# Shaping a minibinder for a Shewanella periplasmic protein

The target is a Shewanella protein, or possibly one domain of it, resembling the periplasmic components of ABC-type amino acid transport and signal transduction systems.

Target sequence: MTSLRTRHLTLLFLLLFSPLFLPCSQADEYTFASIEFEPFGYVEDGAIKGIIPDIARAIADEANIQIEITLLPYSRVVNYIKNGNADFAIFSRNSDNDDEVDYISLLFIQNVILLTKKGNPLLSHEEIYDPDKVASIGYLRGTNFCPEILLDDRLSTFELKDFTQGLKMLNSNRISAFLTIDNTALYESKKLGLQSSFEFPGLSLKTIEAWLQVPKQGSTDNPLPIGKIRSATEKLTTEGKVDEILQQYLITN

The binder is a 65-residue miniprotein with three helices.

Starting sequence: GFFDPESVKIELRIQFKKKGRNASDEIIKRAADEFLKRYEAADDDEDPFDIAERVYRKFFGPDSQ

In silico complex, binder last:
């Protein structure tokens, strides 16, 4: 009887003190949708990592907000923002989305490139059609950023299974060029120890702009503080924090 | 990829060409409409390239007439 009464009094005492230490869940928490594509967004050792989550966390810290990050395939991130299922995201600006999204800040640019093996530099667009320099173009399924290349009947294109296969085939001359994104190609080449085997930075075909984006029809119950987000993002960009994050993934040994 | 309505048309044209079909603009427009209908109804984890394969078979399969 005494132990039950003592345990009961201890439980009551802890309950009376609990409000003092209850974490305040009333702080507004927002959702951030990130693409899942290494090094831009991925899971490592049970944690969400990558260029885009790191930028999102830096913005949240500077804006004094809390976020929950969800990793999704690229097309689902786009749909989440267009439909208001996430509060903000970072992905490529596309004018087809202008009626559903607002573009808050440019964060970084990337190039769609043709990458060739060292010793075969492409110095102009005309050289794409020289069969002595470009006999075959490998590409990953779904990388349709350059349909003018992939649909050109004068060019021989070859769909690849994965990035590692593509880089190994390029290194062994089984393809002449690799249609890809510069940042991803640099990252994956470094992972394989092959970055010196290729003609970086490659022939740029177009640029892709990664923008912070929010839905036009966002939450009315818990609206994202867009002014604070914009100010935080612009400050981090001006101070070089965004470039620092990019370098941590793209340049480090 | 299948990022927006324009990229859907581009990706379907690439996928159909890989299967030996140089589809007309009219067929691509109708195929893109069918793709978007199916994609909207699909689960979030559905592979959109499997959807594209089913759309291809609707327009060019044995029972496409």
């Amino acid at each position: 009887m005494t132990s039950l009464r003592t345990r009961h009094l201890t439980l009551l005492f802890l309950l009376l003190f609990s409000p003092l230490f209850l974490p305040c869940s009333q702080a507004d928490e927002y959702t951030f949708a990130s693409i899942e594509f290494e090094p831009f967004g991925y899971v490592e050792d049970g944690a969400i990592k990558g260029i885009i989550p790191d930028i999102a966390r830096a913005i949240a810290d500077e804006a004094n907000i809390q976020i929950e990050i969800t990793l999704l395939p690229y097309s689902r991130v786009v749909n989440y923002i267009k439909n208001g299922n996430a509060d903000f995201a970072i992905f490529s600006r596309n004018s087809d989305n202008d009626d559903e999204v607002d573009y808050i800040s440019l964060l970084f640019i990337q190039n769609v490139i043709l990458l060739t093996k060292k010793g075969n530099p492409l110095l102009s667009h005309e050289e794409i059609y020289d069969p002595d320099k470009v006999a075959s173009i490998g590409y990953l399924r779904g990388t349709n950023f350059c349909p003018e290349i992939l649909l050109d009947d004068r060019l021989s294109t070859f769909e690849l299974k994965d990035f590692t296969q593509g880089l190994k085939m390029l290194n062994s001359n089984r393809i002449s060029a690799f249609l890809t994104i510069d940042n991803t190609a640099l990252y994956e080449s470094k992972k394989l120890g092959l970055q010196s085997s290729f003609e970086f930075p490659g022939l740029s075909l177009k640029t892709i702009e990664a923008w912070l984006q929010v839905p036009k029809q966002g939450s009315t119950d818990n609206p994202l503080p867009i002014g604070k987000i914009r100010s935080a993002t612009e400050k981090l960009t001006t101070e070089g924090k965004v470039d620092e994050i990019l370098q941590q993934y793209l340049i480090t040994n | 990829g299948f990022f927006d309505p324009e990229s859907v048309k581009i990706e379907l044209r690439i996928q159909f060409k890989k299967k030996g079909r140089n589809a007309s603009d009219e067929i691509i427009k109708r195929a893109a409409d069918e793709f978007l209908k199916r994609y909207e109804a699909a689960d979030d984890d559905e592979d959109p390239f499997d959807i594209a394969e089913r759309v291809y078979r609707k327009f060019f399969g044995p029972d496409s007439q």

The target's site includes a helix bearing Ser75, Arg76 and Tyr80, a patch around Asp96, a loop from Arg141 to Phe145, and the nearby Leu150 and Leu151. All structures and changes in binding described here are computed, not measured in a laboratory.

## The amino terminus and the loop before helix 3

Q: Would passing over the binder substitution Asp4→Gly mean missing a better design?

A: Yes, it is predicted to bind better, and it is carried forward. Asp4, in the binder's opening loop, hydrogen-bonds to target Asn94 but presses its negative charge against target Asp96. Glycine makes little contact itself, while binder Glu6 and Ser7 gain backbone hydrogen bonds to Asp96. Removing the repulsion probably lets this segment settle closer.

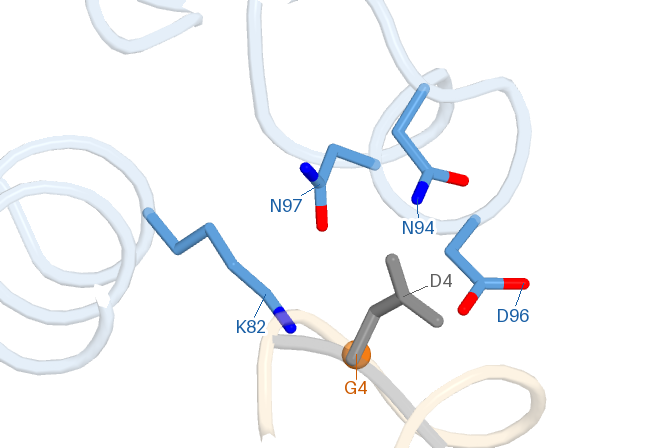
Asp4→Gly near target Asn94 and Asp96, with the old side chain gray, the new one orange and target residues blue. The close-ups each come from a single predicted structure, whose polar contacts are dashed; the text goes by what most predictions agree on, which may be fewer bonds.

Q: Would Asp44→Asn outcompete the best design so far?

A: Plausibly not; they are modelled as evenly matched, so Asp44 stays. In this binder loop, asparagine loses the hydrogen bond to target Tyr80 but still rests against that residue and keeps a backbone hydrogen bond to target Arg76. Neither the charge nor the lost bond seems essential.

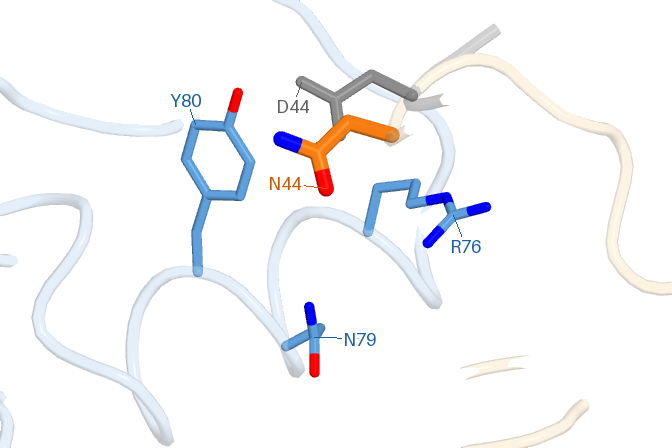
Asp44→Asn beside target Arg76, Asn79 and Tyr80.

## Contacts from the three helices

Q: Is Lys18→Gln together with Pro48→Asp better, worse or the same?

A: Better, by prediction, and both are kept. On binder helix 1, Lys18 lies against target Glu159; glutamine keeps that contact and adds hydrogen bonds to target Tyr139 and Thr157. On helix 3, where proline has no steady partner, Asp48 hydrogen-bonds to target Ser75 and forms a salt bridge with target Arg76. Either set of polar contacts could explain the gain.

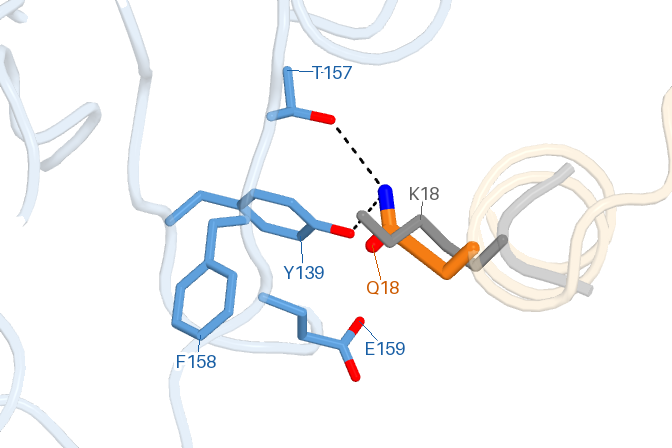
Lys18→Gln beside target Tyr139, Thr157 and Glu159.

Q: Would dropping Tyr39→Phe mean overlooking a better binder?

A: Yes, computed binding improves, and Phe39 joins the best design so far. On binder helix 2, tyrosine hydrogen-bonds to target Ser75. Phenylalanine, lacking the hydroxyl, instead packs against Ser75, stays against target Arg76 and Asn79, and gains a backbone hydrogen bond to Arg76. A plain ring may sit more snugly, enough to offset binder Asp44 losing its salt bridge to Arg76.

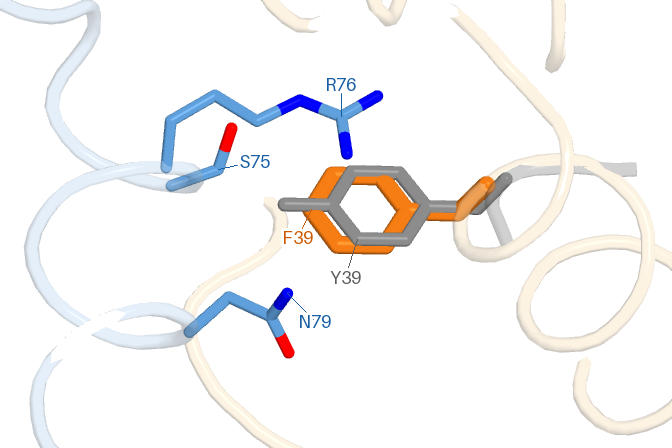
Tyr39→Phe beside target Ser75, Arg76 and Asn79.

## Around the target's Asn144 and Phe145

Q: Would Phe3→Gly beat the best design so far for the target?

A: Probably not; predicted binding is about equal, and Phe3 remains. Its ring, in the binder's opening loop, lies against target Tyr74 and Phe145, whereas glycine only grazes the surface. A new hydrogen bond from binder Ser7 to target Asn94 and a salt bridge from binder Asp44 to target Arg76 may compensate.

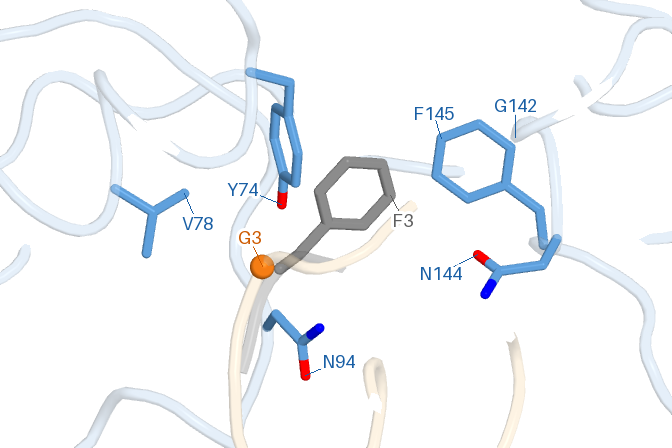
Phe3→Gly near target Tyr74, Val78 and Phe145.

Q: How does Glu11→Gln combined with Asp43→Glu compare?

A: About the same in the prediction, so neither is adopted. On binder helix 1, glutamine removes a negative charge near target Glu159 but gives up a hydrogen bond to target Asn144, perhaps an even trade. Binder loop residue 43 keeps its backbone hydrogen bond to target Arg76 with either side chain.

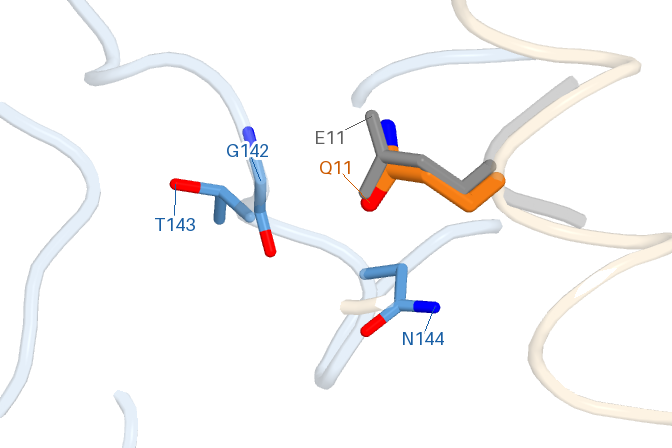
Glu11→Gln beside target Gly142, Thr143 and Asn144.

## Facing the target's Ser75 and Arg141

Q: If Asp48→Ile is left out, is a better binder lost?

A: No, predicted binding declines, so Asp48 stays. This helix 3 aspartate hydrogen-bonds to target Ser75, which the nonpolar isoleucine hardly reaches. The serine appears to favor a polar partner at this position.

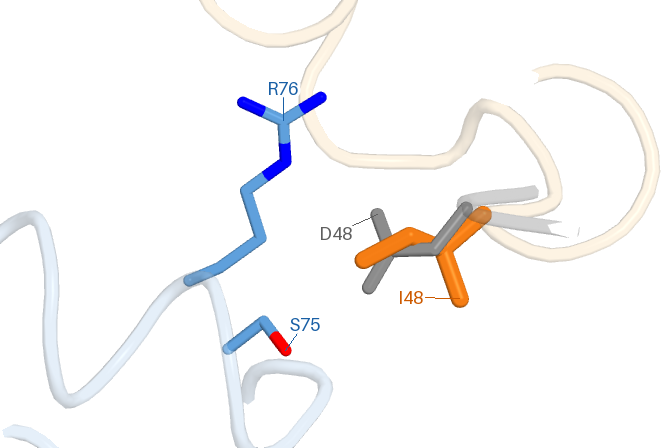
Asp48→Ile beside target Ser75 and Arg76.

Q: Would Phe49→Val win a contest with the best design so far?

A: No, it is expected to lose and is set aside. Phe49, on binder helix 3, covers target Arg141 and Gly142, while the smaller valine reaches only Arg141. Binder Gly1 also loses its hydrogen bond to Gly142, and binder Ser7 and Ile10 lose contacts with target Asn144. The broad ring may help seat this whole target loop.

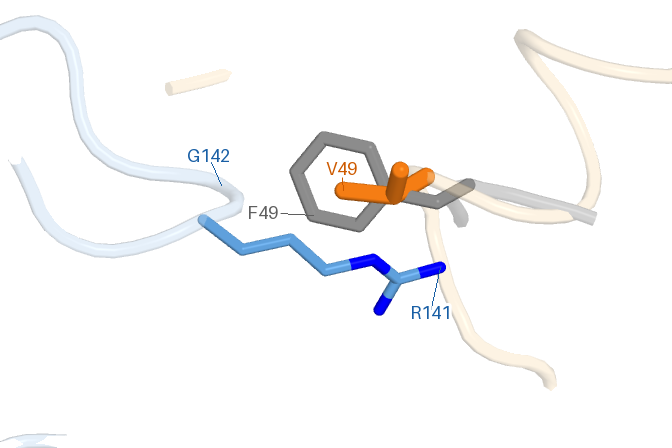
Phe49→Val beside target Arg141 and Gly142.

Q: Is Glu6→Pro with Phe39→Trp better, worse or no different?

A: Worse, as modelled, and neither is kept. Proline, early in binder helix 1, loses glutamate's packing and backbone hydrogen bond with target Asp96, possibly because it has no backbone NH. Binder Trp39 retains the ring's contacts and adds a hydrogen bond to target Ser75. The binder also shifts on the target, and this step alone cannot apportion the loss.

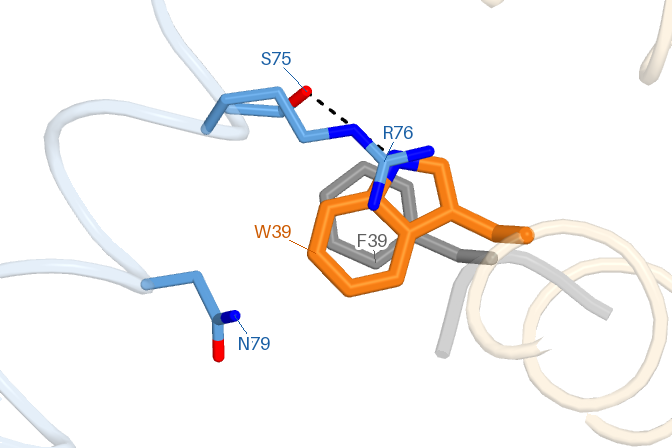
Phe39→Trp beside target Ser75, Arg76 and Asn79.

## The leucine patch and the target's arginines

Q: Would skipping Ile14→Met forfeit a better binder?

A: No, it is predicted to bind about the same, so Ile14 remains. On binder helix 1, isoleucine nestles against target Tyr139, Leu150 and Leu151. Methionine does likewise and also reaches target Asn144, suggesting that either hydrophobic shape suits this patch.

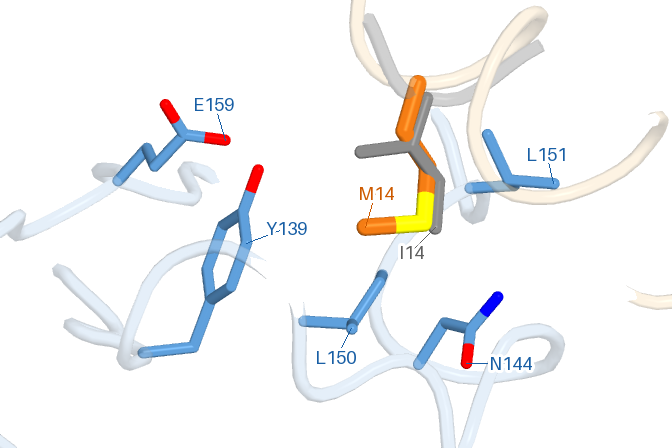
Ile14→Met among target Tyr139, Asn144, Leu150 and Leu151.

Q: Could Asp44→Phe outcompete the best design so far?

A: No, the prediction has it losing, and Asp44 is retained. Phenylalanine in this binder loop still touches target Arg76 but loses both packing and hydrogen bonding with target Tyr80. Since asparagine is tolerated without that hydrogen bond, the lost packing or added nonpolar bulk is the likelier cause.

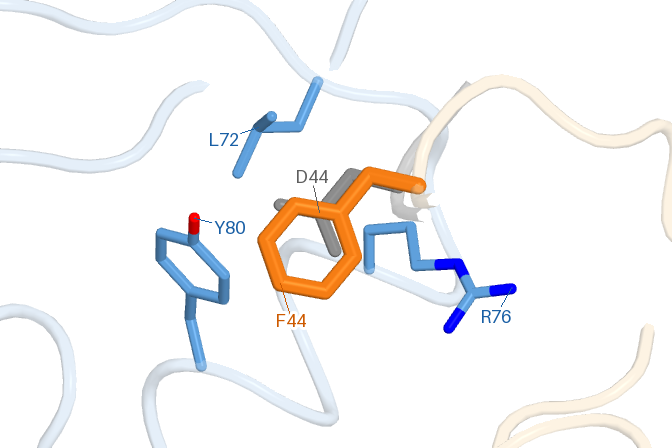
Asp44→Phe near target Leu72, Arg76 and Tyr80.

Q: Where does Glu6→Asp paired with Phe49→Arg stand?

A: Its computed binding is far worse, and both are discarded. Binder Asp6 loses glutamate's contacts with target Asp96 while holding a like charge near it. Binder Arg49 puts a positive charge beside target Arg141 and no longer covers target Gly142. Repulsion at both places plausibly contributes, though their shares cannot be separated.

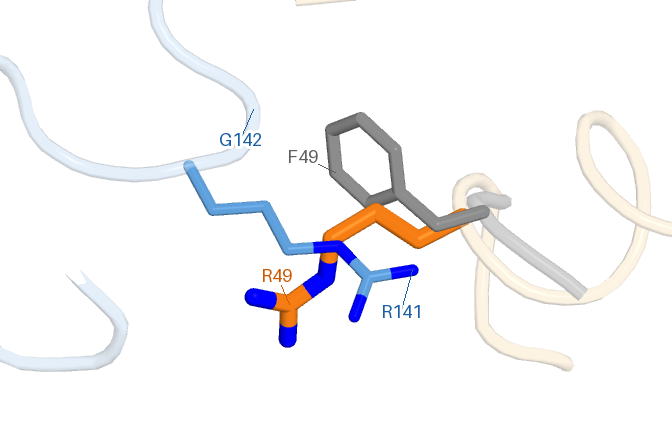
Phe49→Arg beside target Arg141 and Gly142.

## Along the target helix from Tyr74 to Asn79

Q: Taking Phe39→Trp on its own, would dropping it mean missing a better binder?

A: No, modelled binding falls, so Phe39 stays. Tryptophan packs against the same target residues, Ser75, Arg76 and Asn79, and adds a hydrogen bond to Ser75, so the contacts do not explain the decline. Tyrosine also bonds to Ser75 and trails phenylalanine, hinting that a smaller, wholly nonpolar ring fits better.

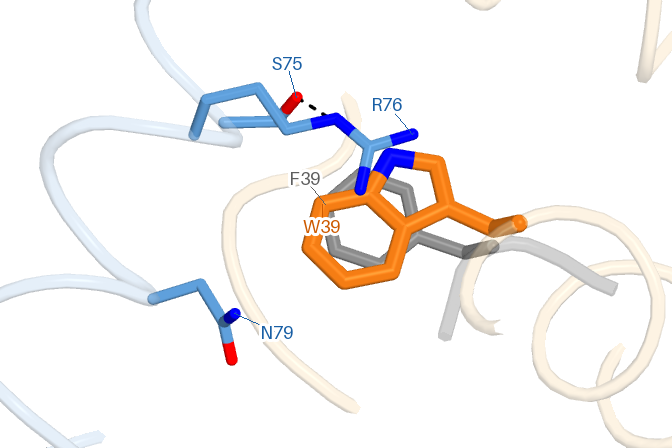
Phe39→Trp with target Ser75, Arg76 and Asn79.

Q: Would Phe3→Ser outdo the best design so far?

A: Plausibly not; they look level in the prediction, and serine is not adopted. In the binder's opening loop, it keeps contact with target Tyr74 and trades target Phe145 for Val78. As with glycine, binder Ser7 gains a hydrogen bond to target Asn94, which may offset the missing ring.

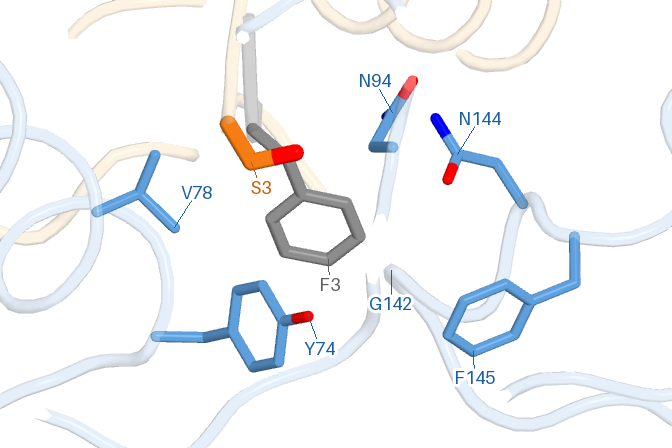
Phe3→Ser near target Tyr74, Val78, Asn94 and Phe145.

Q: Is Phe3→Ala better, worse or the same?

A: Much the same, by computation, so Phe3 is left in place. Alanine touches target Tyr74 and Val78 as serine does, and binder Ser7 again bonds to target Asn94. With glycine, serine and alanine all tolerated, this ring appears dispensable.

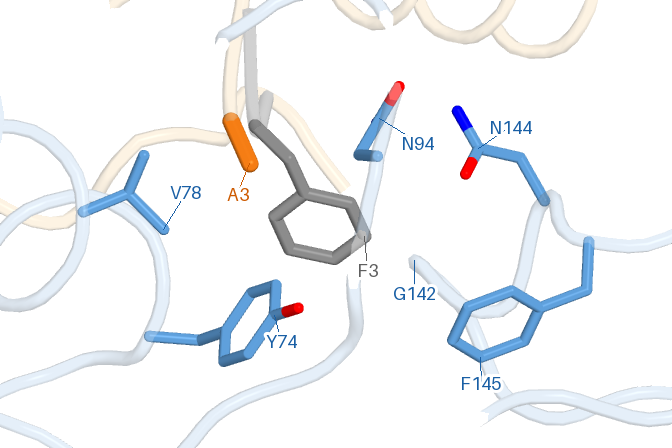
Phe3→Ala near target Tyr74, Val78, Asn94 and Phe145.

## The whole interface

The best design overall carries Asp4→Gly, Lys18→Gln, Tyr39→Phe and Pro48→Asp. It is predicted to bind far better than the starting design, with a confidently modelled interface.

Final sequence: GFFGPESVKIELRIQFKQKGRNASDEIIKRAADEFLKRFEAADDDEDDFDIAERVYRKFFGPDSQ

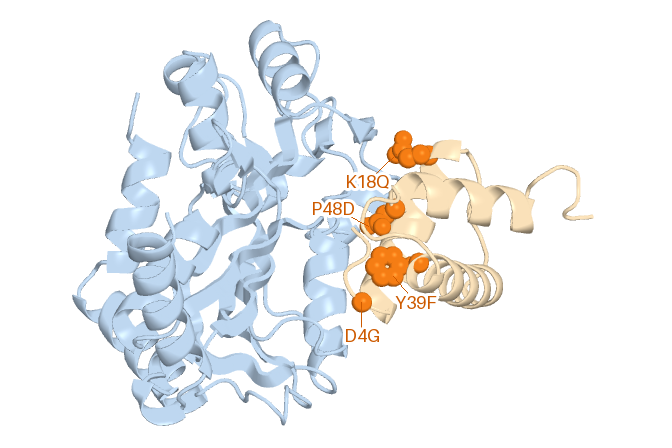
The final complex, with the target pale blue, the binder pale orange and side chains that differ from the start as orange spheres.

The predictions favor a binder with phenylalanine at 39, against the target's Ser75 helix, and at 49, across target Arg141 and Gly142. They also favor small polar residues nearby: aspartate at 48 for target Ser75, and aspartate or asparagine at 44 for target Tyr80. Glycine is preferred to aspartate at 4, beside target Asp96. Glutamine at 18 may help, though it is tested only alongside Asp48. Binder position 14 accepts isoleucine or methionine, and position 3 tolerates small residues.

The predictions argue against tyrosine or tryptophan at binder position 39, valine at 49, and bulky nonpolar residues at 44 or 48. Like charges facing target Asp96 and Arg141 also look best avoided, since together they accompany the largest predicted loss.